A surface built from glycine, proline and aliphatic side chains, interspersed with charged ones, poses a mixed chemical problem: a binder must cover nonpolar atoms without stranding charges or backbone groups away from water. The site considered here was such a surface, formed mostly by loops and strands of a protein-L-isoaspartate O-methyltransferase family protein from Mesorhizobium. The binder was an antibody Fv. All structures and binding effects were computational predictions, with no experimental measurement behind them.

Target sequence: HEAVLEIGTGLGYQTAILAELAGHVWSVEIIEEFASHAEALLQDLGLSNVSIRVGDGSRGWPEHAPFDKILVSVAAGRAPPALLEQLKPGGRLVLPVGPELGQLLTVIDKDSAGQLKTRKIIPVRFSRLETV

Starting Fv: VH: EVQLQQSGPELVQPGASVKISCKTSGYTFTNNVMHWVKQSHGKSLEWIGGIVIFFDDTSYKQSFKDKATLTVDKSSSTAYMELNSLTSEDSAVYYCATNELAYWGQGTLVTVSA VL: DILLTQSPAILSVSPGERVSFSCRASQSVSKYLHWFQQRINGSPRLLIEYASYLASGIPSRFSGSGSGTDFTLTINSVESEDIADYYCQQDYKTTPTFGSGTKLEIK

Folding the sequences together gives this model.
């Protein structure tokens, strides 16, 4: 089981799915009310391998980095540098990248030497990443 | 290597239509948006519209909704823009561009003469 | 539509001088502001994306800054090949729009 960082906890539905598949899920949500609802949902479901933080998702969660996988559920103009730094060698970052017209679901793989390979998969439409 | 090759210059009469092609290579055509941009002589660039090729979904600047029609032929990786009911105000260089405007065609000059 | 206002319309500088181009948006575009160079008879060329990121193959004498409504493109030491028109462009929440442009002349 892997360490997974999720950016954009929302109401916790995806977080719960990730918790069934990963060793531990670290999830960041900028809206405190959403984070509280997600925590309550996860407690009701009995999922104890999840940690949620209220904060700016573009900064990741460096105290628990590096991560095997990073999943971003909100769109950014570019991949945040902090998330690329917090990705393990051999790890994968998945995020929507680009402006409102033309967001592309993007996969960024980090190889064993730390080099990044970017693949743009399909157009998508996600809410935008909020930063402070 | 990414290449966008546009069709050649057009000299047309008022009231006619013209269809400009933009043939692409070196990238995955269906995973992108093709943009079209107008540049009148001595003026700035003006976005006409774009097509999200994967979904065949078009968006137009309001002023071009009745002027331009954007289409694609996925089998030939070619995008098209048709301009109808041409007037002298449509005389311009027209560009196709993709990949968040990182790649541009060479431009197609359209001249509408009386 | 978001209006982009570039000033001044013309910049005249000597080789080696530092020059800055201003772009002001009518409403916030966050960091979704990009800069293009267009030489005479050429297609636009992407210089800076997302306010401050240098595009591939662009010399390091170019830089960008800003967020929200006020953006700046800077050429640290102007070279003769930099004679061109410069445009800002936004693609935040609305129809993509371009600024009116600034022409760079070398004395």
């Amino acid at each position: 089981h892997e360490a997974v960082l999720e950016i954009g906890t929302g109401l916790g539905y995806q977080t719960a799915i990730l918790a069934e598949l990963a060793g531990h899920v670290w999830s960041v949500e900028i809206i405190e009310e959403f984070a509280s609802h997600a925590e309550a949902l996860l407690q009701d479901l009995g999922l104890s391998n999840v940690s949620i933080r209220v904060g700016d998702g573009s900064r990741g969660w460096p105290e628990h980095a590096p991560f095997d996988k990073i999943l971003v559920s909100v769109a950014a103009g570019r991949a945040p540098p902090a998330l690329l730094e917090q990705l393990k060698p051999g790890g994968r970052l998945v995020l929507p990248v680009g402006p409102e017209l033309g967001q592309l679901l993007t996969v960024i793989d980090k190889d064993s030497a730390g080099q990044l390979k970017t693949r743009k998969i399909i157009p998508v439409r996600f809410s935008r990443l909020e930063t402070v | 290597e990414v290449q966008l090759q546009q069709s050649g210059p057009e000299l047309v009469q008022p009231g006619a239509s013209v269809k400009i092609s933009c043939k692409t290579s070196g990238y995955t055509f269906t995973n992108n948006v093709m943009h079209w941009v107008k540049q009148s002589h001595g003026k700035s660039l003006e976005w006409i519209g774009g097509i999200v090729i994967f979904f065949d979904d078009t968006s137009y600047k309001q002023s071009f909704k009745d002027k331009a029609t954007l289409t694609v032929d996925k089998s030939s990786s070619t995008a098209y823009m048709e301009l109808n009911s041409l007037t002298s105000e449509d005389s311009a260089v027209y560009y196709c561009a993709t990949n968040e405007l990182a790649y541009w065609g060479q431009g197609t000059l359209v001249t509408v003469s009386a | 539509d978001i209006l982009l206002t570039q000033s001044p319309a013309i910049l005249s500088v000597s080789p080696g001088e530092r020059v800055s181009f201003s772009c002001r948006a009518s409403q916030s575009v966050s960091k979704y502001l990009h800069w293009f160079q267009q030489r005479i008879n050429g297609s636009p060329r992407l210089l800076i994306e997302y306010a401050s990121y240098l595009a591939s193959g662009i010399p390091s004498r170019f830089s960008g800054s800003g967020s929200g409504t006020d953006f700046t493109l800077t050429i640290n030491s102007v070279e003769s090949e930099d004679i061109a028109d410069y445009y800002c462009q936004q693609d935040y929440k609305t129809t993509p729009t371009f600024g009116s442009g600034t022409k760079l002349e070398i004395k």

Heavy- and light-chain residues carry the prefixes H: and L:, and target residues carry none. Numbering runs sequentially along each chain and follows no antibody scheme. Each mutant was made from, and compared with, the best design so far, called the template.

The L:Tyr53→Met/L:Asp91→Glu/L:Lys93→Leu mutant was predicted to be a far weaker binder than the starting template. Originally, L:Tyr53 lay against Arg78, L:Asp91 rested on Pro99, and L:Lys93 grazed Glu100 and Arg128. The mutant could not be placed reliably on the target, and no single substitution could be blamed.

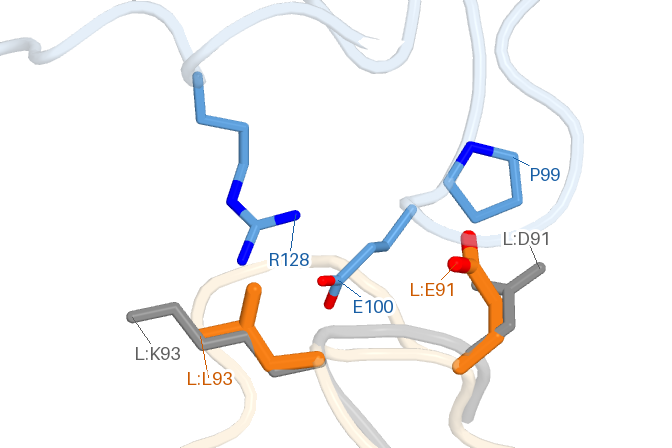
L:Asp91→Glu and L:Lys93→Leu are overlaid on the template's pose near Pro99, Glu100 and Arg128, with old side chains gray, new ones orange and target residues blue. Each close-up shows one of several predicted models, with close polar atoms joined by dashes; the discussion ignores those that don't recur across predictions.

Taken alone, L:Tyr32→Trp was expected to make binding less tight. This CDR-L1 tyrosine hydrogen-bonded to the Gly77 backbone and fitted against Gly77, Pro99 and Arg128. No dependable pose emerged for tryptophan, but its larger ring and lack of a hydroxyl plausibly spoiled that fit. The tyrosine stayed.

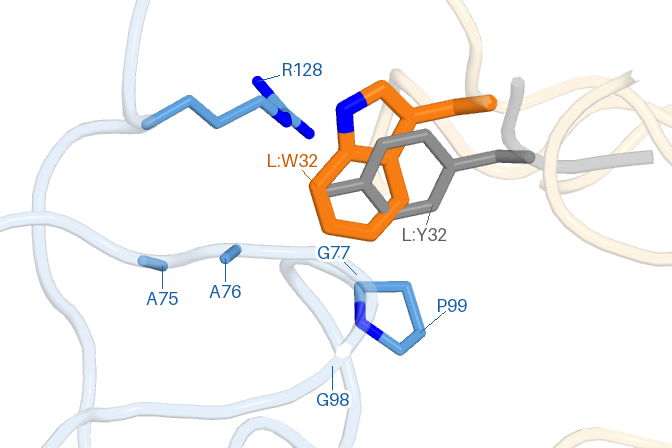
L:Tyr32→Trp is shown with Gly77, Pro99, Arg128 and neighboring target residues.

Relative to the template, L:Tyr50→Ala made the Fv a far poorer predicted binder. The CDR-L2 tyrosine had covered Gly77 and Arg78 and hydrogen-bonded to the Gly77 backbone. The mutant's placement was uncertain, but a methyl group could hardly replace a broad ring over the backbone that glycine leaves exposed. The substitution was dropped.

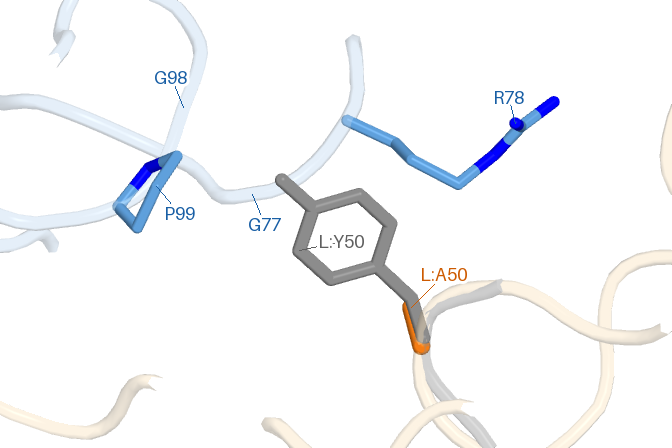
L:Tyr50→Ala is overlaid on the template's pose beside Gly77, Arg78, Gly98 and Pro99.

The H:Asp57→Glu mutant was computed to be a stronger binder than the template. Aspartate at this CDR-H2 position had no lasting target contact, whereas glutamate formed a salt bridge with Arg125. Since the charge was unchanged, the extra methylene probably supplied the necessary reach. This mutant became the template.

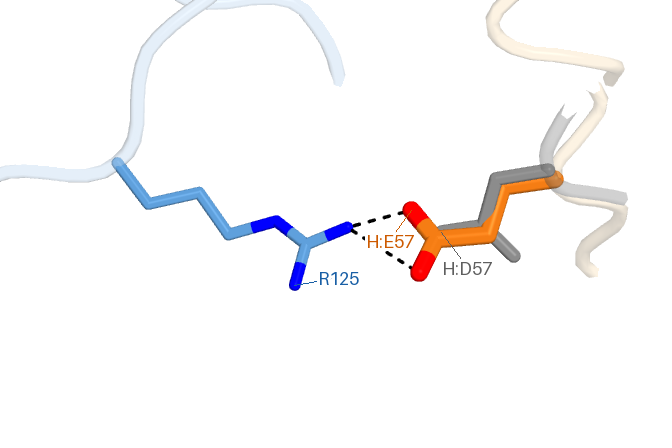
H:Asp57→Glu is shown with Arg125.

On its own, H:Asn31→Leu was expected to tighten binding. In CDR-H1, asparagine had hydrogen-bonded to the Lys120 backbone; leucine instead nestled against Leu104 and Lys120. An exposed hydrogen bond competes with water and often earns little, so burying leucine beside another leucine and the hydrocarbon stem of lysine was plausibly the better bargain. It was carried forward.

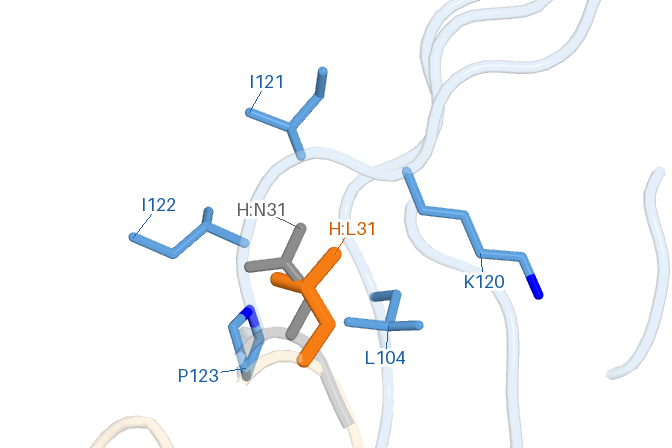
H:Asn31→Leu is shown with Leu104 and the strand from Lys120 to Pro123.

Against this template, L:Tyr50→Arg gave a far poorer binder in the prediction and was discarded. Arginine touched Gly77 and Arg78, just as tyrosine did, while H:Leu31 lost its contact with Leu104. The local contacts did not explain so large a drop, although placing a flexible cation beside Arg78 may have added repulsion to the loss of the ring.

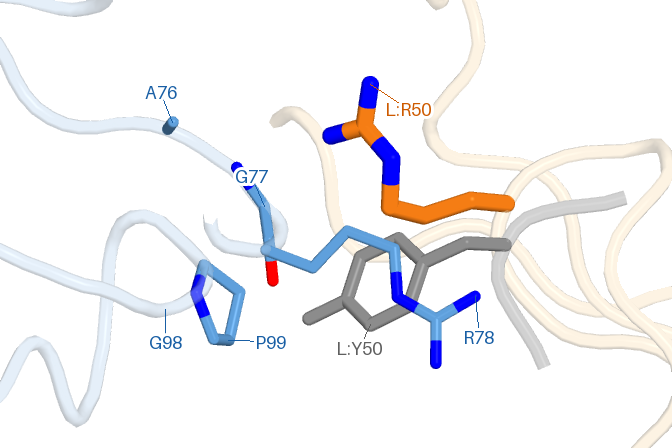
L:Tyr50→Arg is shown with Ala76, Gly77, Arg78, Gly98 and Pro99.

The H:Asn32→Ser/H:Phe55→Trp/L:Ala55→Glu mutant was about level with the template in predicted binding. Neither H:32 in CDR-H1 nor L:55 in CDR-L2 steadily engaged the target, before or after. In CDR-H2, tryptophan kept phenylalanine's contact with Pro123 and extended to Val124 and Arg125. Elsewhere, H:Val52 gained Leu101 while H:Leu31 lost Leu104. Gains and losses may have cancelled, and the template was retained.

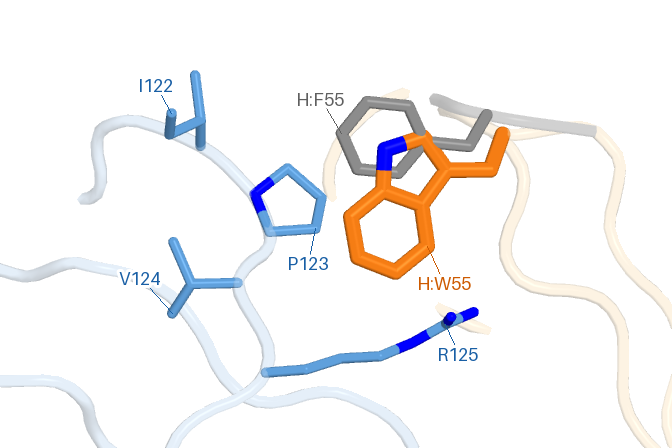
H:Phe55→Trp is shown with Ile122, Pro123, Val124 and Arg125.

Taken together, H:Leu31→Tyr/L:Tyr53→Asp/L:Lys93→Gln were expected to make binding far less tight. H:Tyr31 met Pro123 instead of Leu104 and Lys120, H:Phe54 lost Ile122, and L:Gln93 gave up lysine's faint contact with Glu100. L:Asp53 did form a salt bridge with Arg78, but that did not rescue the combination. Disturbed nonpolar packing was a plausible cause, though the substitutions were not separated. None was kept.

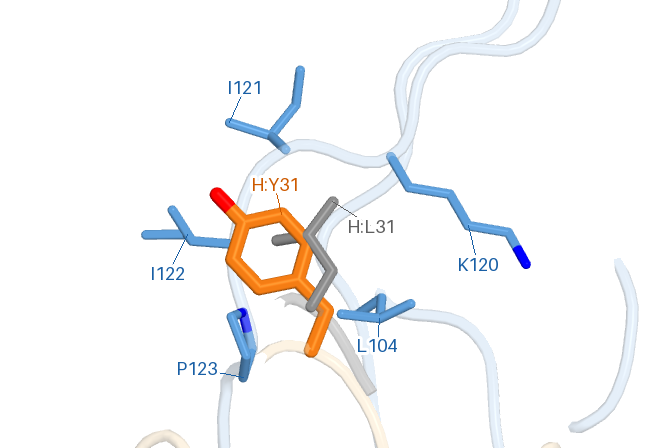
H:Leu31→Tyr is shown with Leu104 and the strand from Lys120 to Pro123.

Relative to the template, L:Ala55→Glu left the Fv a roughly equivalent binder in the model. Neither side chain held a target contact from this CDR-L2 position, so the added charge presumably found no partner there. Alanine remained.

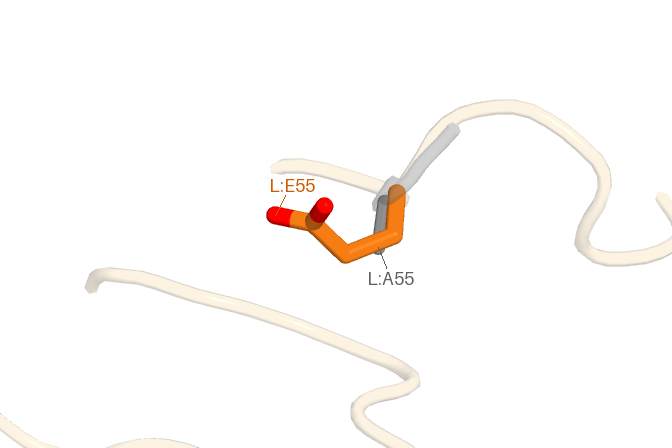
L:Ala55→Glu is shown with no target residue close enough to draw.

The H:Phe54→Ile/L:Tyr53→Ala/L:Tyr92→Arg mutant was predicted to be a far weaker binder and was set aside. It removed the aromatic rings of H:Phe54 from Ile122 and Pro123, of L:Tyr53 from Arg78, and of L:Tyr92 from Arg128. Lost packing and a new positive charge near Arg128 could both have mattered, but no trustworthy pose was available to show how.

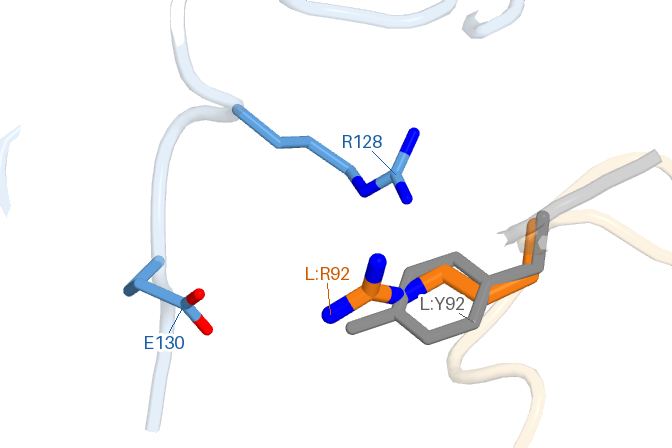
L:Tyr92→Arg is overlaid on the template's pose near Arg128 and Glu130.

By itself, L:Tyr92→Ser was expected to loosen binding. The backbone hydrogen bond between this CDR-L3 position and Arg128 survived, but the packing against Arg128 disappeared. This suggested that the tyrosine side chain itself contributed, as aromatic rings often do beside arginine. It was retained.

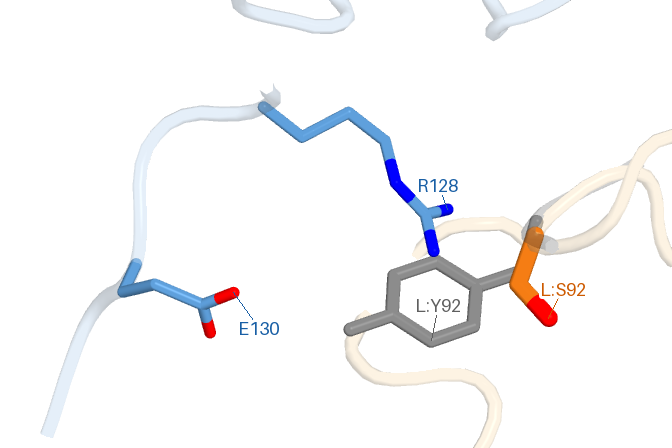
L:Tyr92→Ser is shown with Arg128 and Glu130.

Compared with the template, H:Ile53→Pro/H:Phe55→Trp/L:Pro96→Leu made the Fv a better predicted binder. Where phenylalanine had touched Pro123, H:Trp55 covered Ile122 and Pro123 and hydrogen-bonded to the Pro123 backbone, something an indole NH can do and a phenyl ring cannot. Neither H:53 in CDR-H2 nor L:96 in CDR-L3 had a persistent target contact before or after, yet H:Leu31 now reached Pro123 and L:Thr94 met Leu101. The proline changes may have reshaped their loops. Tryptophan had brought no net gain in its earlier combination, so the credit belonged to the whole set, which entered the template.

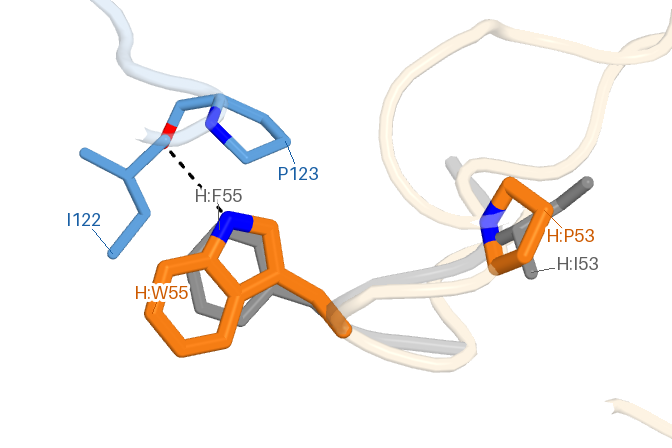
H:Phe55→Trp and H:Ile53→Pro are shown with Ile122 and Pro123.

The H:Glu100→Asp mutant was essentially no different from the template in computed binding. Both acids rested on Pro99 from CDR-H3, so this contact apparently tolerated a shorter side chain. Glutamate was kept.

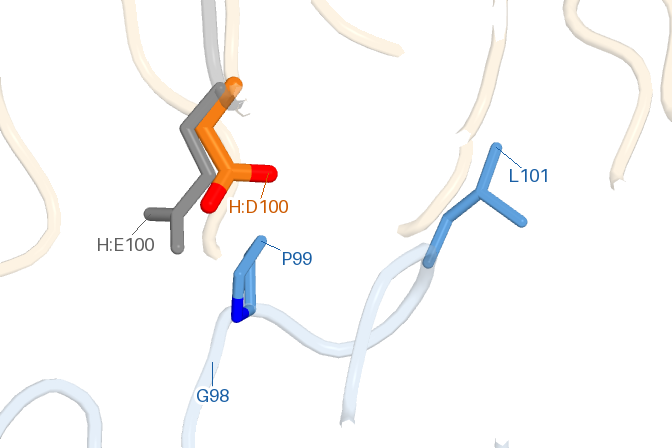
H:Glu100→Asp is shown with Gly98, Pro99 and Leu101.

In combination, H:Phe54→Lys/H:Trp55→Phe/L:Tyr50→Leu were expected to weaken binding greatly. In the template, both heavy-chain rings covered Ile122 and Pro123, and L:Tyr50 covered Gly77 and Arg78. The mutant's binding mode was unresolved. A charge beside a nonpolar patch, the missing indole hydrogen bond and the loss of the tyrosine ring were all possible causes. The template stood.

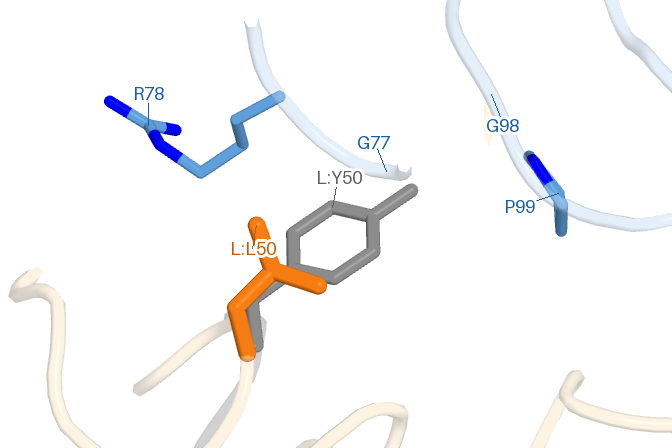
L:Tyr50→Leu is overlaid on the template's pose beside Gly77, Arg78, Gly98 and Pro99.

The best design overall therefore carried H:Asn31→Leu/H:Ile53→Pro/H:Phe55→Trp/H:Asp57→Glu/L:Pro96→Leu. It was predicted to bind far better than the starting Fv, with a confidently modelled interface.

Final Fv: VH: EVQLQQSGPELVQPGASVKISCKTSGYTFTLNVMHWVKQSHGKSLEWIGGIVPFWDETSYKQSFKDKATLTVDKSSSTAYMELNSLTSEDSAVYYCATNELAYWGQGTLVTVSA VL: DILLTQSPAILSVSPGERVSFSCRASQSVSKYLHWFQQRINGSPRLLIEYASYLASGIPSRFSGSGSGTDFTLTINSVESEDIADYYCQQDYKTTLTFGSGTKLEIK

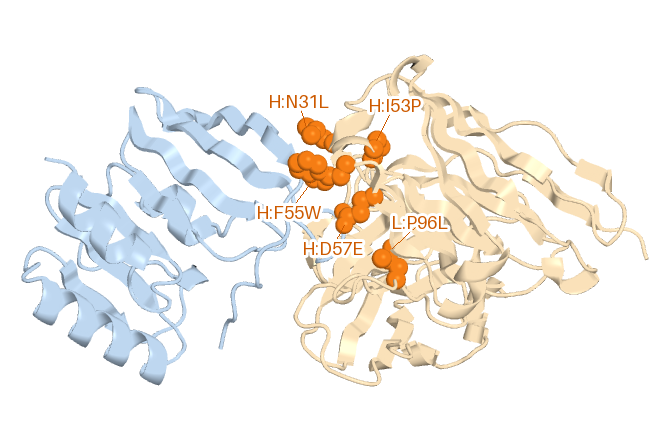
The final complex is shown with the target pale blue, the binder pale orange and the side chains that differ from the start as orange spheres.

The predictions favored nonpolar cover over the target's strands: leucine at H:31 against Leu104, Lys120 and Pro123, and aromatic rings at H:54 and H:55 over Ile122 and Pro123. Tryptophan at H:55 was favored in company with H:Pro53 and L:Leu96. Glutamate was preferred to aspartate at H:57, although its salt bridge to Arg125 was not among the final model's contacts.

Along the target's loops, the predictions favored tyrosines at L:32, L:50 and L:92, covering Gly77, Arg78, Pro99 and Arg128, while either acid served at H:100. L:Tyr53 also lay against Arg78, but was replaced only in combinations. The salt bridge from L:Glu49 to Arg78 and the cluster of H:Val33, H:Trp47 and L:Thr94 around Leu101 appeared in the final model without having been tested. The changes to avoid, on this computed evidence, were stripping rings from the interface, enlarging L:32 to tryptophan, and putting arginine at L:50 beside Arg78.